The target is an HTH hxlR-type domain-containing protein from Pseudomonadota. Its binding site is largely helical, combining the N-terminal region, a short loop and a stretch near the C-terminus. The effects on binding described here come from computed structures and predictions, so experiments might tell a different story.

Target sequence: MEPLLKFLAQEWMSHIIWALGQNNALRFAEIRRALPGSISARVLSARLKSLEGKGFVIRCDLSENVRHVEYSLTAEGQALDAELRRSEAFSHARYGQVLARSAGE

Starting binder, a three-helix minibinder of 79 residues: MSKEERGFIELGEAIKALLKEVPPELSEIGKLLEEQEEKHYKKYKSLPEKHKEQYGKVSLMLLPYIFAKLAEKVEEANQ

Modelled complex:
Amino acid sequence: MEPLLKFLAQEWMSHIIWALGQNNALRFAEIRRALPGSISARVLSARLKSLEGKGFVIRCDLSENVRHVEYSLTAEGQALDAELRRSEAFSHARYGQVLARSAGE
Amino acid sequence: MSKEERGFIELGEAIKALLKEVPPELSEIGKLLEEQEEKHYKKYKSLPEKHKEQYGKVSLMLLPYIFAKLAEKVEEANQ
């Protein structure tokens, strides 16, 4: 099994990467608002910790007098986001190849 | 039918076709892909209209990526 593919298939993972890819940096509440639908704070926190542990997200604590934490994509996270966006254009052609091959059976 | 809904249906058909070619050593990822497409499509259908487009767009970047990677491995394994 490809561990990365299983990791990305978890709910919200690709959506969080996409949201951070659209913005330079987001605070926790901003990520929650950017996602399509509702995600609990507990689930979002767990997903962000996982993404940070895999090296796709960086958590920047900019707190001084007031708590201020931002999340952004690492270089690896940006590369993954770009690859997902790029592959969209080519994946549809691959369906046709598989479907044509299967129809002969 | 929306662009996103058509995308899910086409991908689901392609997945079923690909799974016929999946050798035993790749069956776990093949089942994962099938399960995730069904889960994402079900979620897509349950969302309010204001969220459907974004959810579907992102799902239809991820799932085809997984499909393409699996198809590549299937071709390598069957050579």

In the starting model, the binder's first helix lies against target Y95, V98 and R101, its second against target M1 to E11, and its third runs from target P36 past H15 and L84 to R94. Each mutant is built from and compared with the parent sequence, meaning the best design so far.

The P64S+Y65R change is predicted to hurt binding. In the parent's third helix, P64 touches target S91 and Y95, while Y65 rests against target L5, E83 and L84 and hydrogen-bonds to E83. The mutant cannot be placed reliably on the target. Burying a charge beside leucines may be costly, but the two mutations cannot be judged separately.

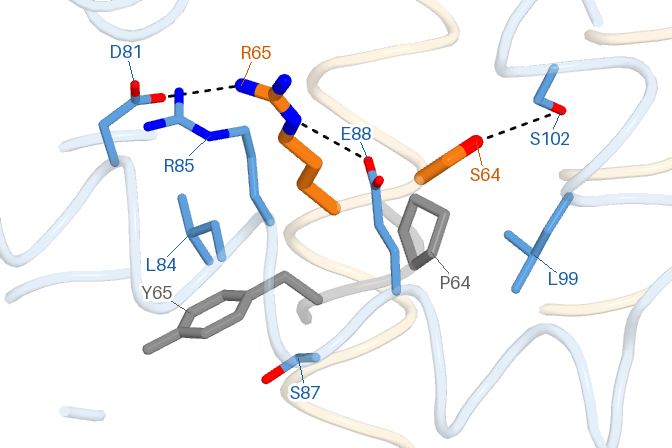
Binder P64S+Y65R near target L84, R85, S87 and E88, with old side chains gray, new ones orange and target residues blue. In every panel, a dashed line is a polar contact in that particular model; the text follows the consensus of the predictions, so the two can differ.

With E28Y+Y65L installed, the design is expected to be an inferior binder. E28, in the second helix, had touched target M1, and again the mutant's placement is too uncertain to read new contacts. Leucine keeps position 65 hydrophobic but lacks tyrosine's reach and hydroxyl, which may matter, although E28Y could also be responsible.

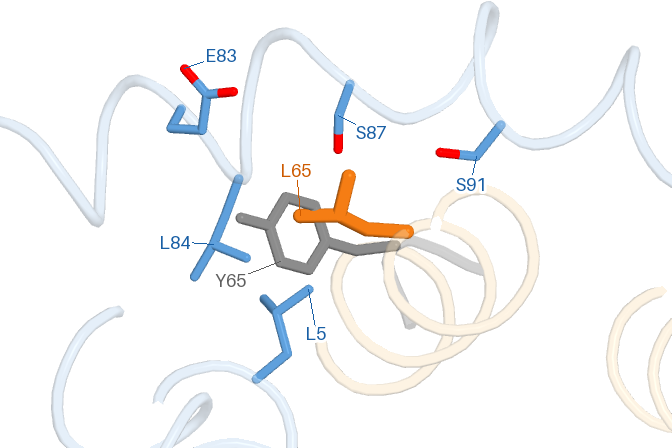
Binder Y65L with target L5, E83, L84, S87 and S91.

With M61L, the binder's modelled hold on the target is essentially unchanged. Methionine lies against target R85 and E88, and the shorter leucine keeps only E88. The lost contact seems to count for little, and the parent sequence stays.

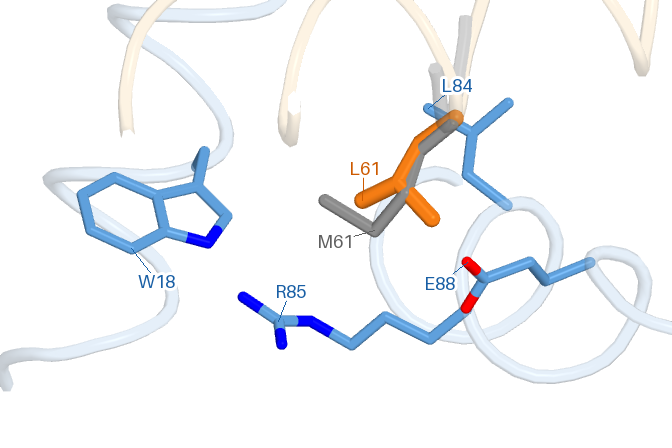
Binder M61L with target W18, L84, R85 and E88.

Here's the takeaway for Q54K+P64Q: predicted binding improves greatly. K54 does what glutamine did, lying against target W18 and P36 and hydrogen-bonding to the backbone of A34. Position 64 changes more. Proline offered a backbone hydrogen bond to target S91 and contact with Y95, whereas glutamine hydrogen-bonds to both and also bonds to target S87 through backbone.

Removing a mid-helix proline may steady the third helix too. That makes P64Q the likelier contributor, though neither mutation is tested alone. Both enter the parent sequence.

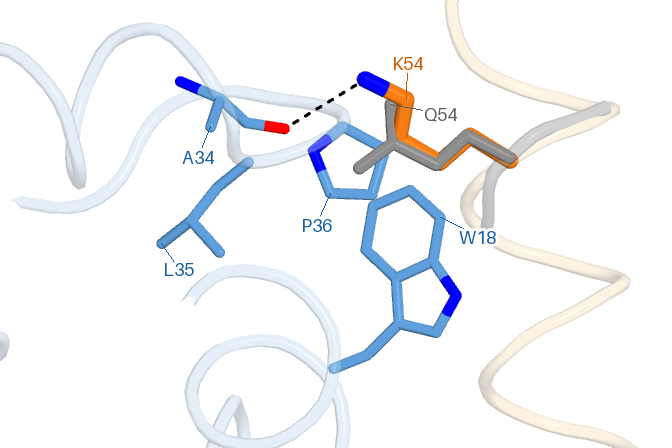
Binder Q54K with target W18, A34, L35 and P36.

On the matter of Q36G, computed binding suffers. The glutamine, in the second helix, covers target A9, and glycine makes no lasting contact. Losing that cover, together with glycine's poor helix propensity, probably accounts for the decline.

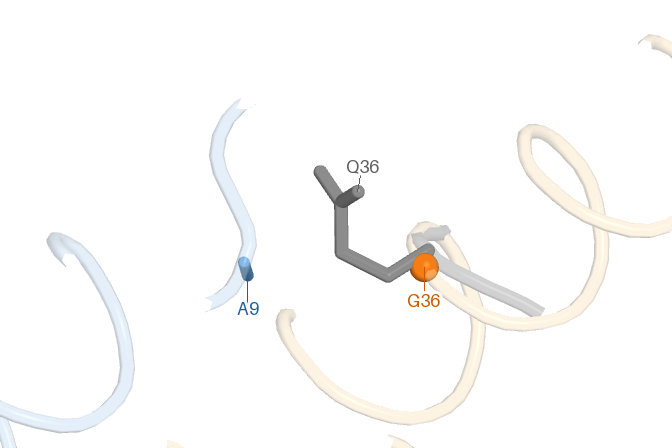
Binder Q36G with target A9.

The H51Q+Q64R change is predicted to hurt binding badly. Q51 retains the contact with target P36 and the hydrogen bond to the G37 backbone, though it fits less closely against G37. R64 gains a salt bridge to target E88 and still bonds to Y95, but gives up the hydrogen bonds to S87 and S91. A new salt bridge does not guarantee a gain, and arginine may be too bulky here.

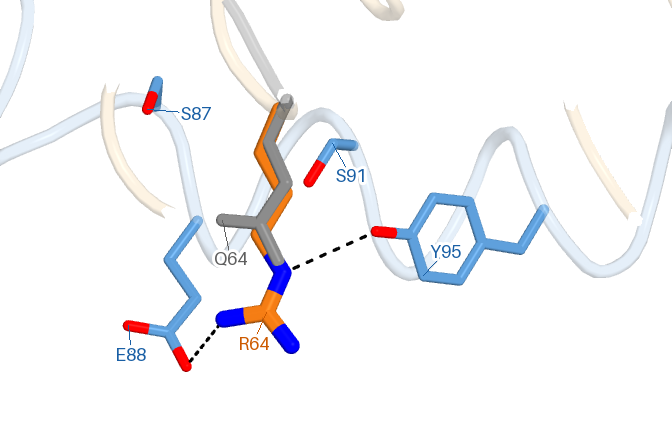
Binder Q64R with target S87, E88, S91 and Y95.

With I29M+A68N installed, the design is expected to be a superior binder. In the second helix, I29 reaches only target M1, while flexible methionine also reaches L5, plausibly filling this hydrophobic patch better. In the third, A68 touches target R94, and N68 only grazes S87 and R94 in this model. The credit cannot be divided, and both join the parent sequence.

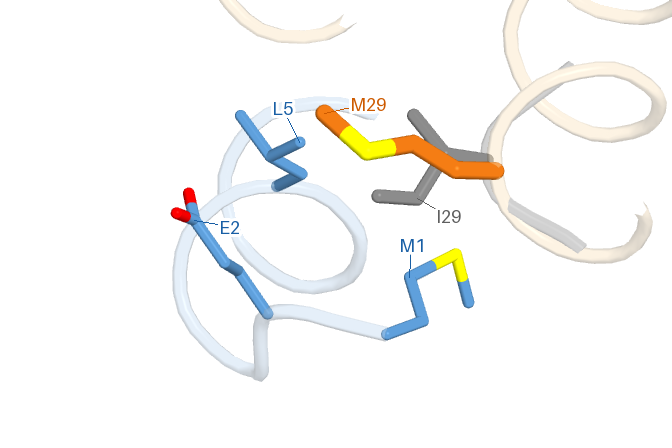
Binder I29M with target M1, E2 and L5.

With H40R, the binder's modelled hold tightens. Histidine in the second helix hardly reaches target H15, whereas the longer arginine hydrogen-bonds to the backbone of target A9. A backbone carbonyl is a good partner for arginine, and the gain apparently outweighs the loss of hydrogen bonds from binder H51 and S59. R40 is carried forward.

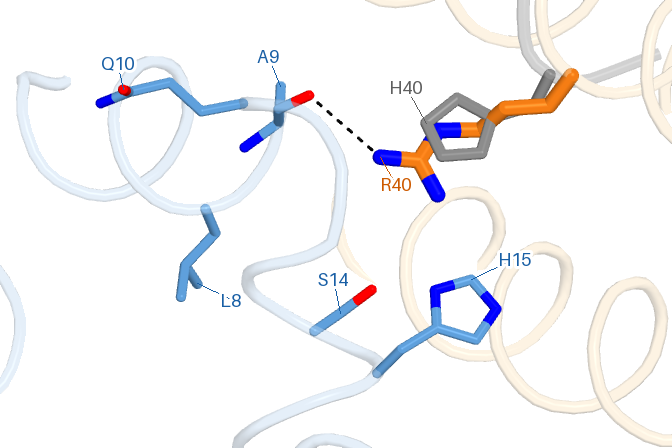
Binder H40R with target L8, A9, Q10, S14 and H15.

Here's the takeaway for Q36M: predicted binding deteriorates. Methionine covers target A9 just as glutamine does, so the contacts leave the decline unexplained. With glycine also faring worse, the position may need both length and a polar tip.

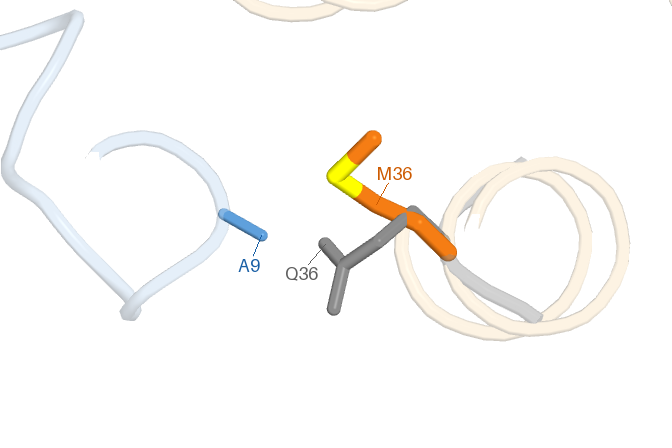
Binder Q36M with target A9.

On the matter of E10P+E28F, computed binding suffers. E10 only brushes target H92 and Y95, and proline loses even that while probably straining the first helix. F28 shifts from target M1 to E2, setting a nonpolar ring beside an acid. Either mutation could be the cause.

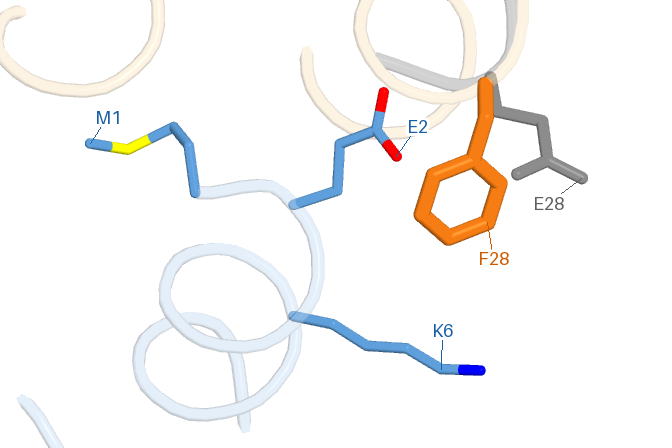
Binder E28F with target M1, E2 and K6.

The S59N+L62N change is predicted to hurt binding severely. N59 turns a faint contact with target H15 into a hydrogen bond. N62 bonds to target S14 and the backbone of L8, but gives up leucine's nonpolar contact with L8, and binder L32 loses target M1 and L5. The new hydrogen bonds probably fail to repay the cost of burying polar groups where a leucine sat.

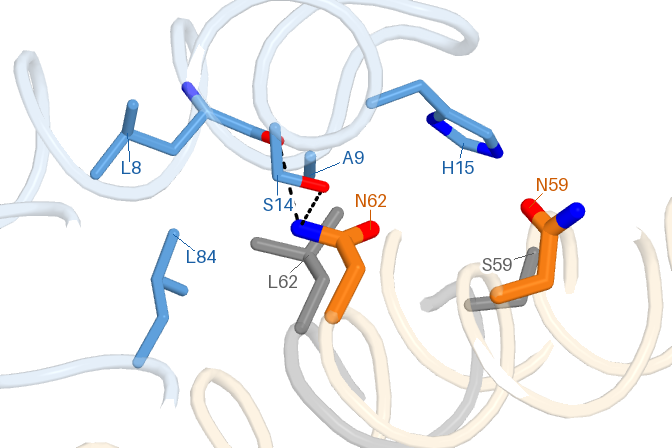
Binder S59N+L62N with target L8, A9, S14, H15 and L84.

With E72Y installed, the design is expected to be an equivalent binder. The glutamate's salt bridge to target R94 disappears, and tyrosine finds no stable partner. Binder E75 also pairs with R94, which may make this bridge dispensable. The parent sequence keeps E72.

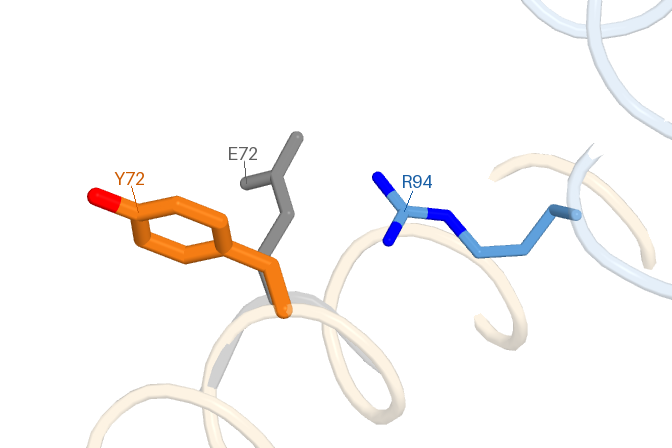
Binder E72Y with target R94.

With K73H, the binder's modelled hold is about the same. A salt bridge to target E2 becomes a hydrogen bond, so either polar partner seems adequate at this end of the third helix. K73 stays.

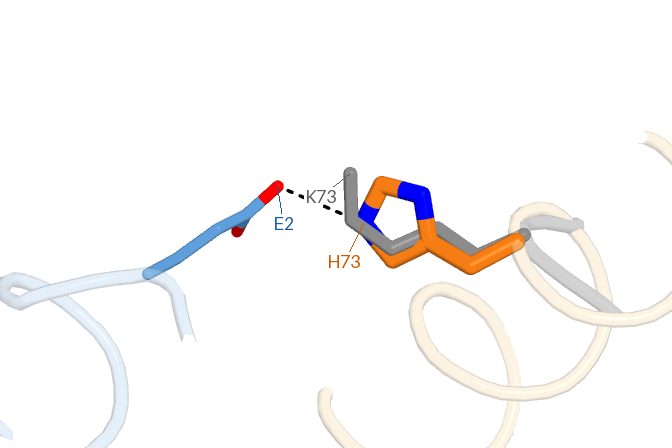
Binder K73H with target E2.

Here's the takeaway for Y65R+F67H: predicted binding deteriorates sharply. In the parent, Y65 lies against target L5, E83, L84 and S87, and F67 against target R94, Y95 and V98. No dependable arrangement emerges for the mutant. Making both aromatic positions more polar probably strips away much of the third helix's hydrophobic contact.

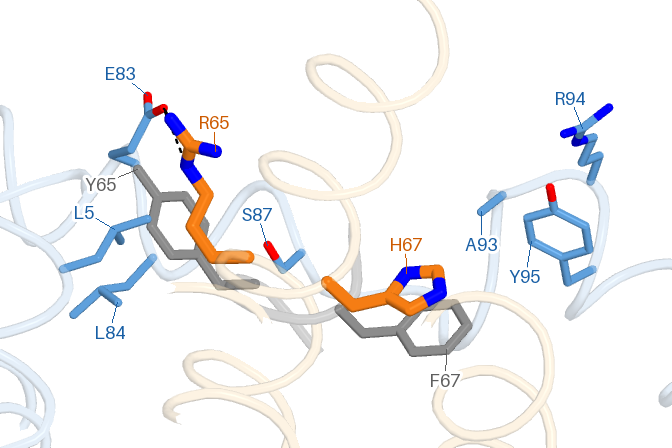
Binder Y65R+F67H with target L5, E83, L84, S87, R94 and Y95.

On the matter of E21Y+Y65R, computed binding suffers heavily. Y21, in the first helix, exchanges a salt bridge to target R101 for contact with S102. R65 stays beside target E83 and S87 but leaves L5 and L84, and binder M29 and L32 lose L5 as well. This suggests that the tyrosine supports a hydrophobic cluster around target L5, although the lost bridge may also count.

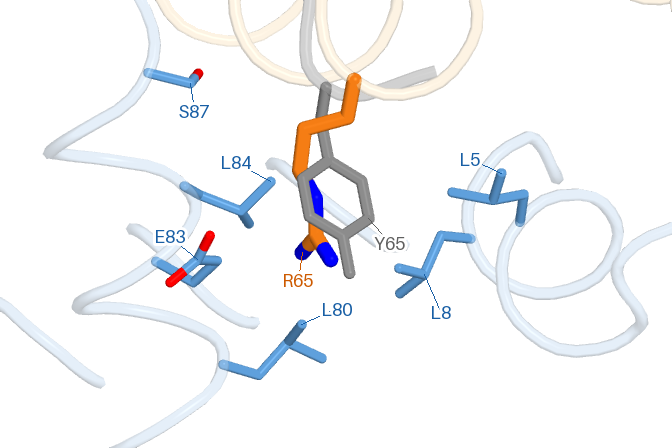
Binder Y65R with target L5, L8, L80, E83, L84 and S87.

The E10S change is predicted to be neutral for binding. Glutamate skims target H92 and Y95, and serine skims only Y95. Such a peripheral position apparently has little need of its charge, and the parent sequence is unchanged.

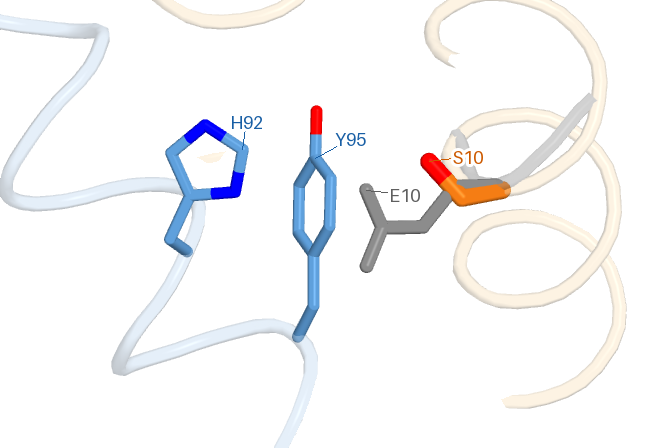
Binder E10S with target H92 and Y95.

With A14V installed, the design is expected to be a comparable binder. Alanine in the first helix touches target Y95, and valine extends to V98 and L99. However, binder F67 loses target V98, so the added bulk may simply redistribute contact. A14 is retained.

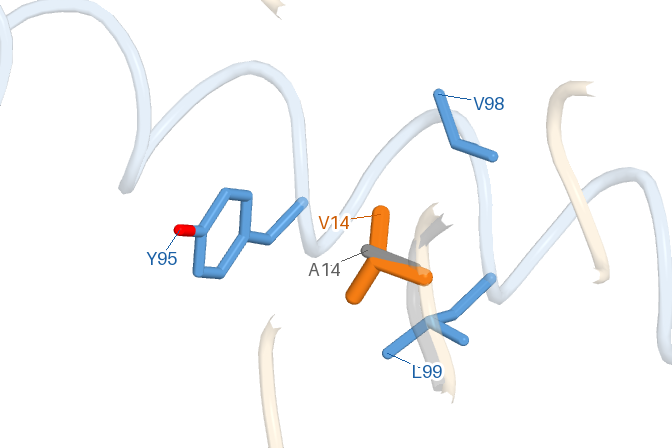
Binder A14V with target Y95, V98 and L99.

With H51D, the binder's modelled hold is essentially unchanged. Histidine sits against target P36 and G37, while aspartate keeps P36 and hydrogen-bonds to the G37 backbone. H51 stays, but this tolerance hints that Q64R was the costlier half of H51Q+Q64R.

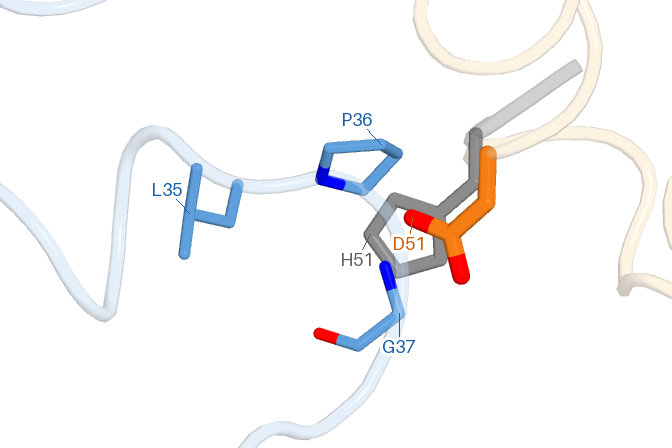
Binder H51D with target L35, P36 and G37.

Here's the takeaway for E10M: predicted binding holds steady. Methionine settles against target Y95, which glutamate only skims, yet brings no clear benefit. Binder L11, A14 and F67 may already cover that ring well enough, and the mutation is not kept.

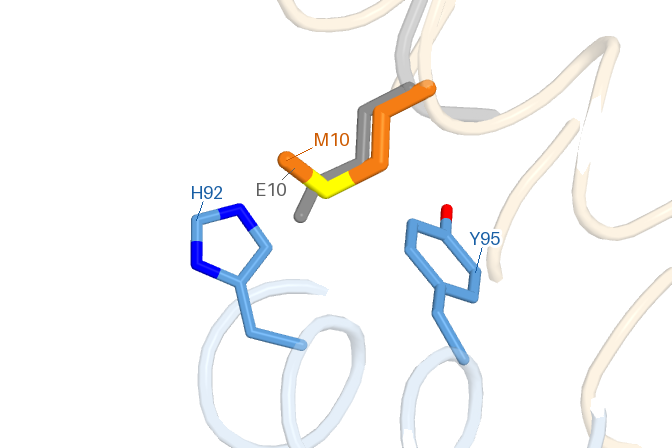
Binder E10M with target H92 and Y95.

The best design overall therefore carries I29M+H40R+Q54K+P64Q+A68N. Its predicted binding is far better than that of the starting binder, and its interface is modelled with confidence. In this model, binder N68 hydrogen-bonds to target R94 and the S87 backbone, while Q64 rests against target S91 without the side-chain hydrogen bonds seen earlier, so those details deserve caution.

Final sequence: MSKEERGFIELGEAIKALLKEVPPELSEMGKLLEEQEEKRYKKYKSLPEKHKEKYGKVSLMLLQYIFNKLAEKVEEANQ

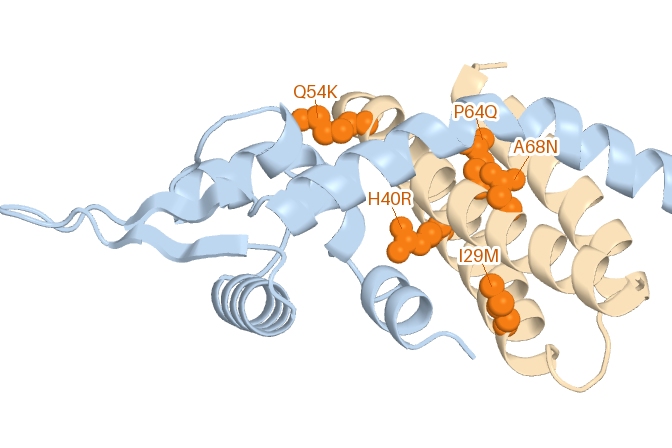
The whole final complex, with the target pale blue, the binder pale orange and side chains that differ from the start as orange spheres.

For this target, the predictions favor a hydrophobic center with well-placed polar groups around it. Binder M29, L32, L62, Y65 and I66 cover the patch formed by target M1, L5, L8 and L84, while binder L11, A14, L18 and F67 cover target Y95 and V98. Every mutant lacking Y65, L62 or F67 fares worse, although each carries a second mutation. The safest reading is to keep aromatic side chains at 65 and 67 and an aliphatic one at 62.

Among the binder's polar positions, the predictions favor arginine at 40 to reach the target A9 backbone and glutamine at 36 to lie over the same residue. They also favor K54 together with Q64, and N68 together with M29. Binder positions 10, 14, 51, 61, 72 and 73 accept the single mutations tried with little predicted effect. The choices to avoid are glycine or methionine at 36 and, on the evidence of paired mutations, arginine at 64 or 65, polar replacements at 62 or 67, aromatic residues at 28 and proline within the contacting helices.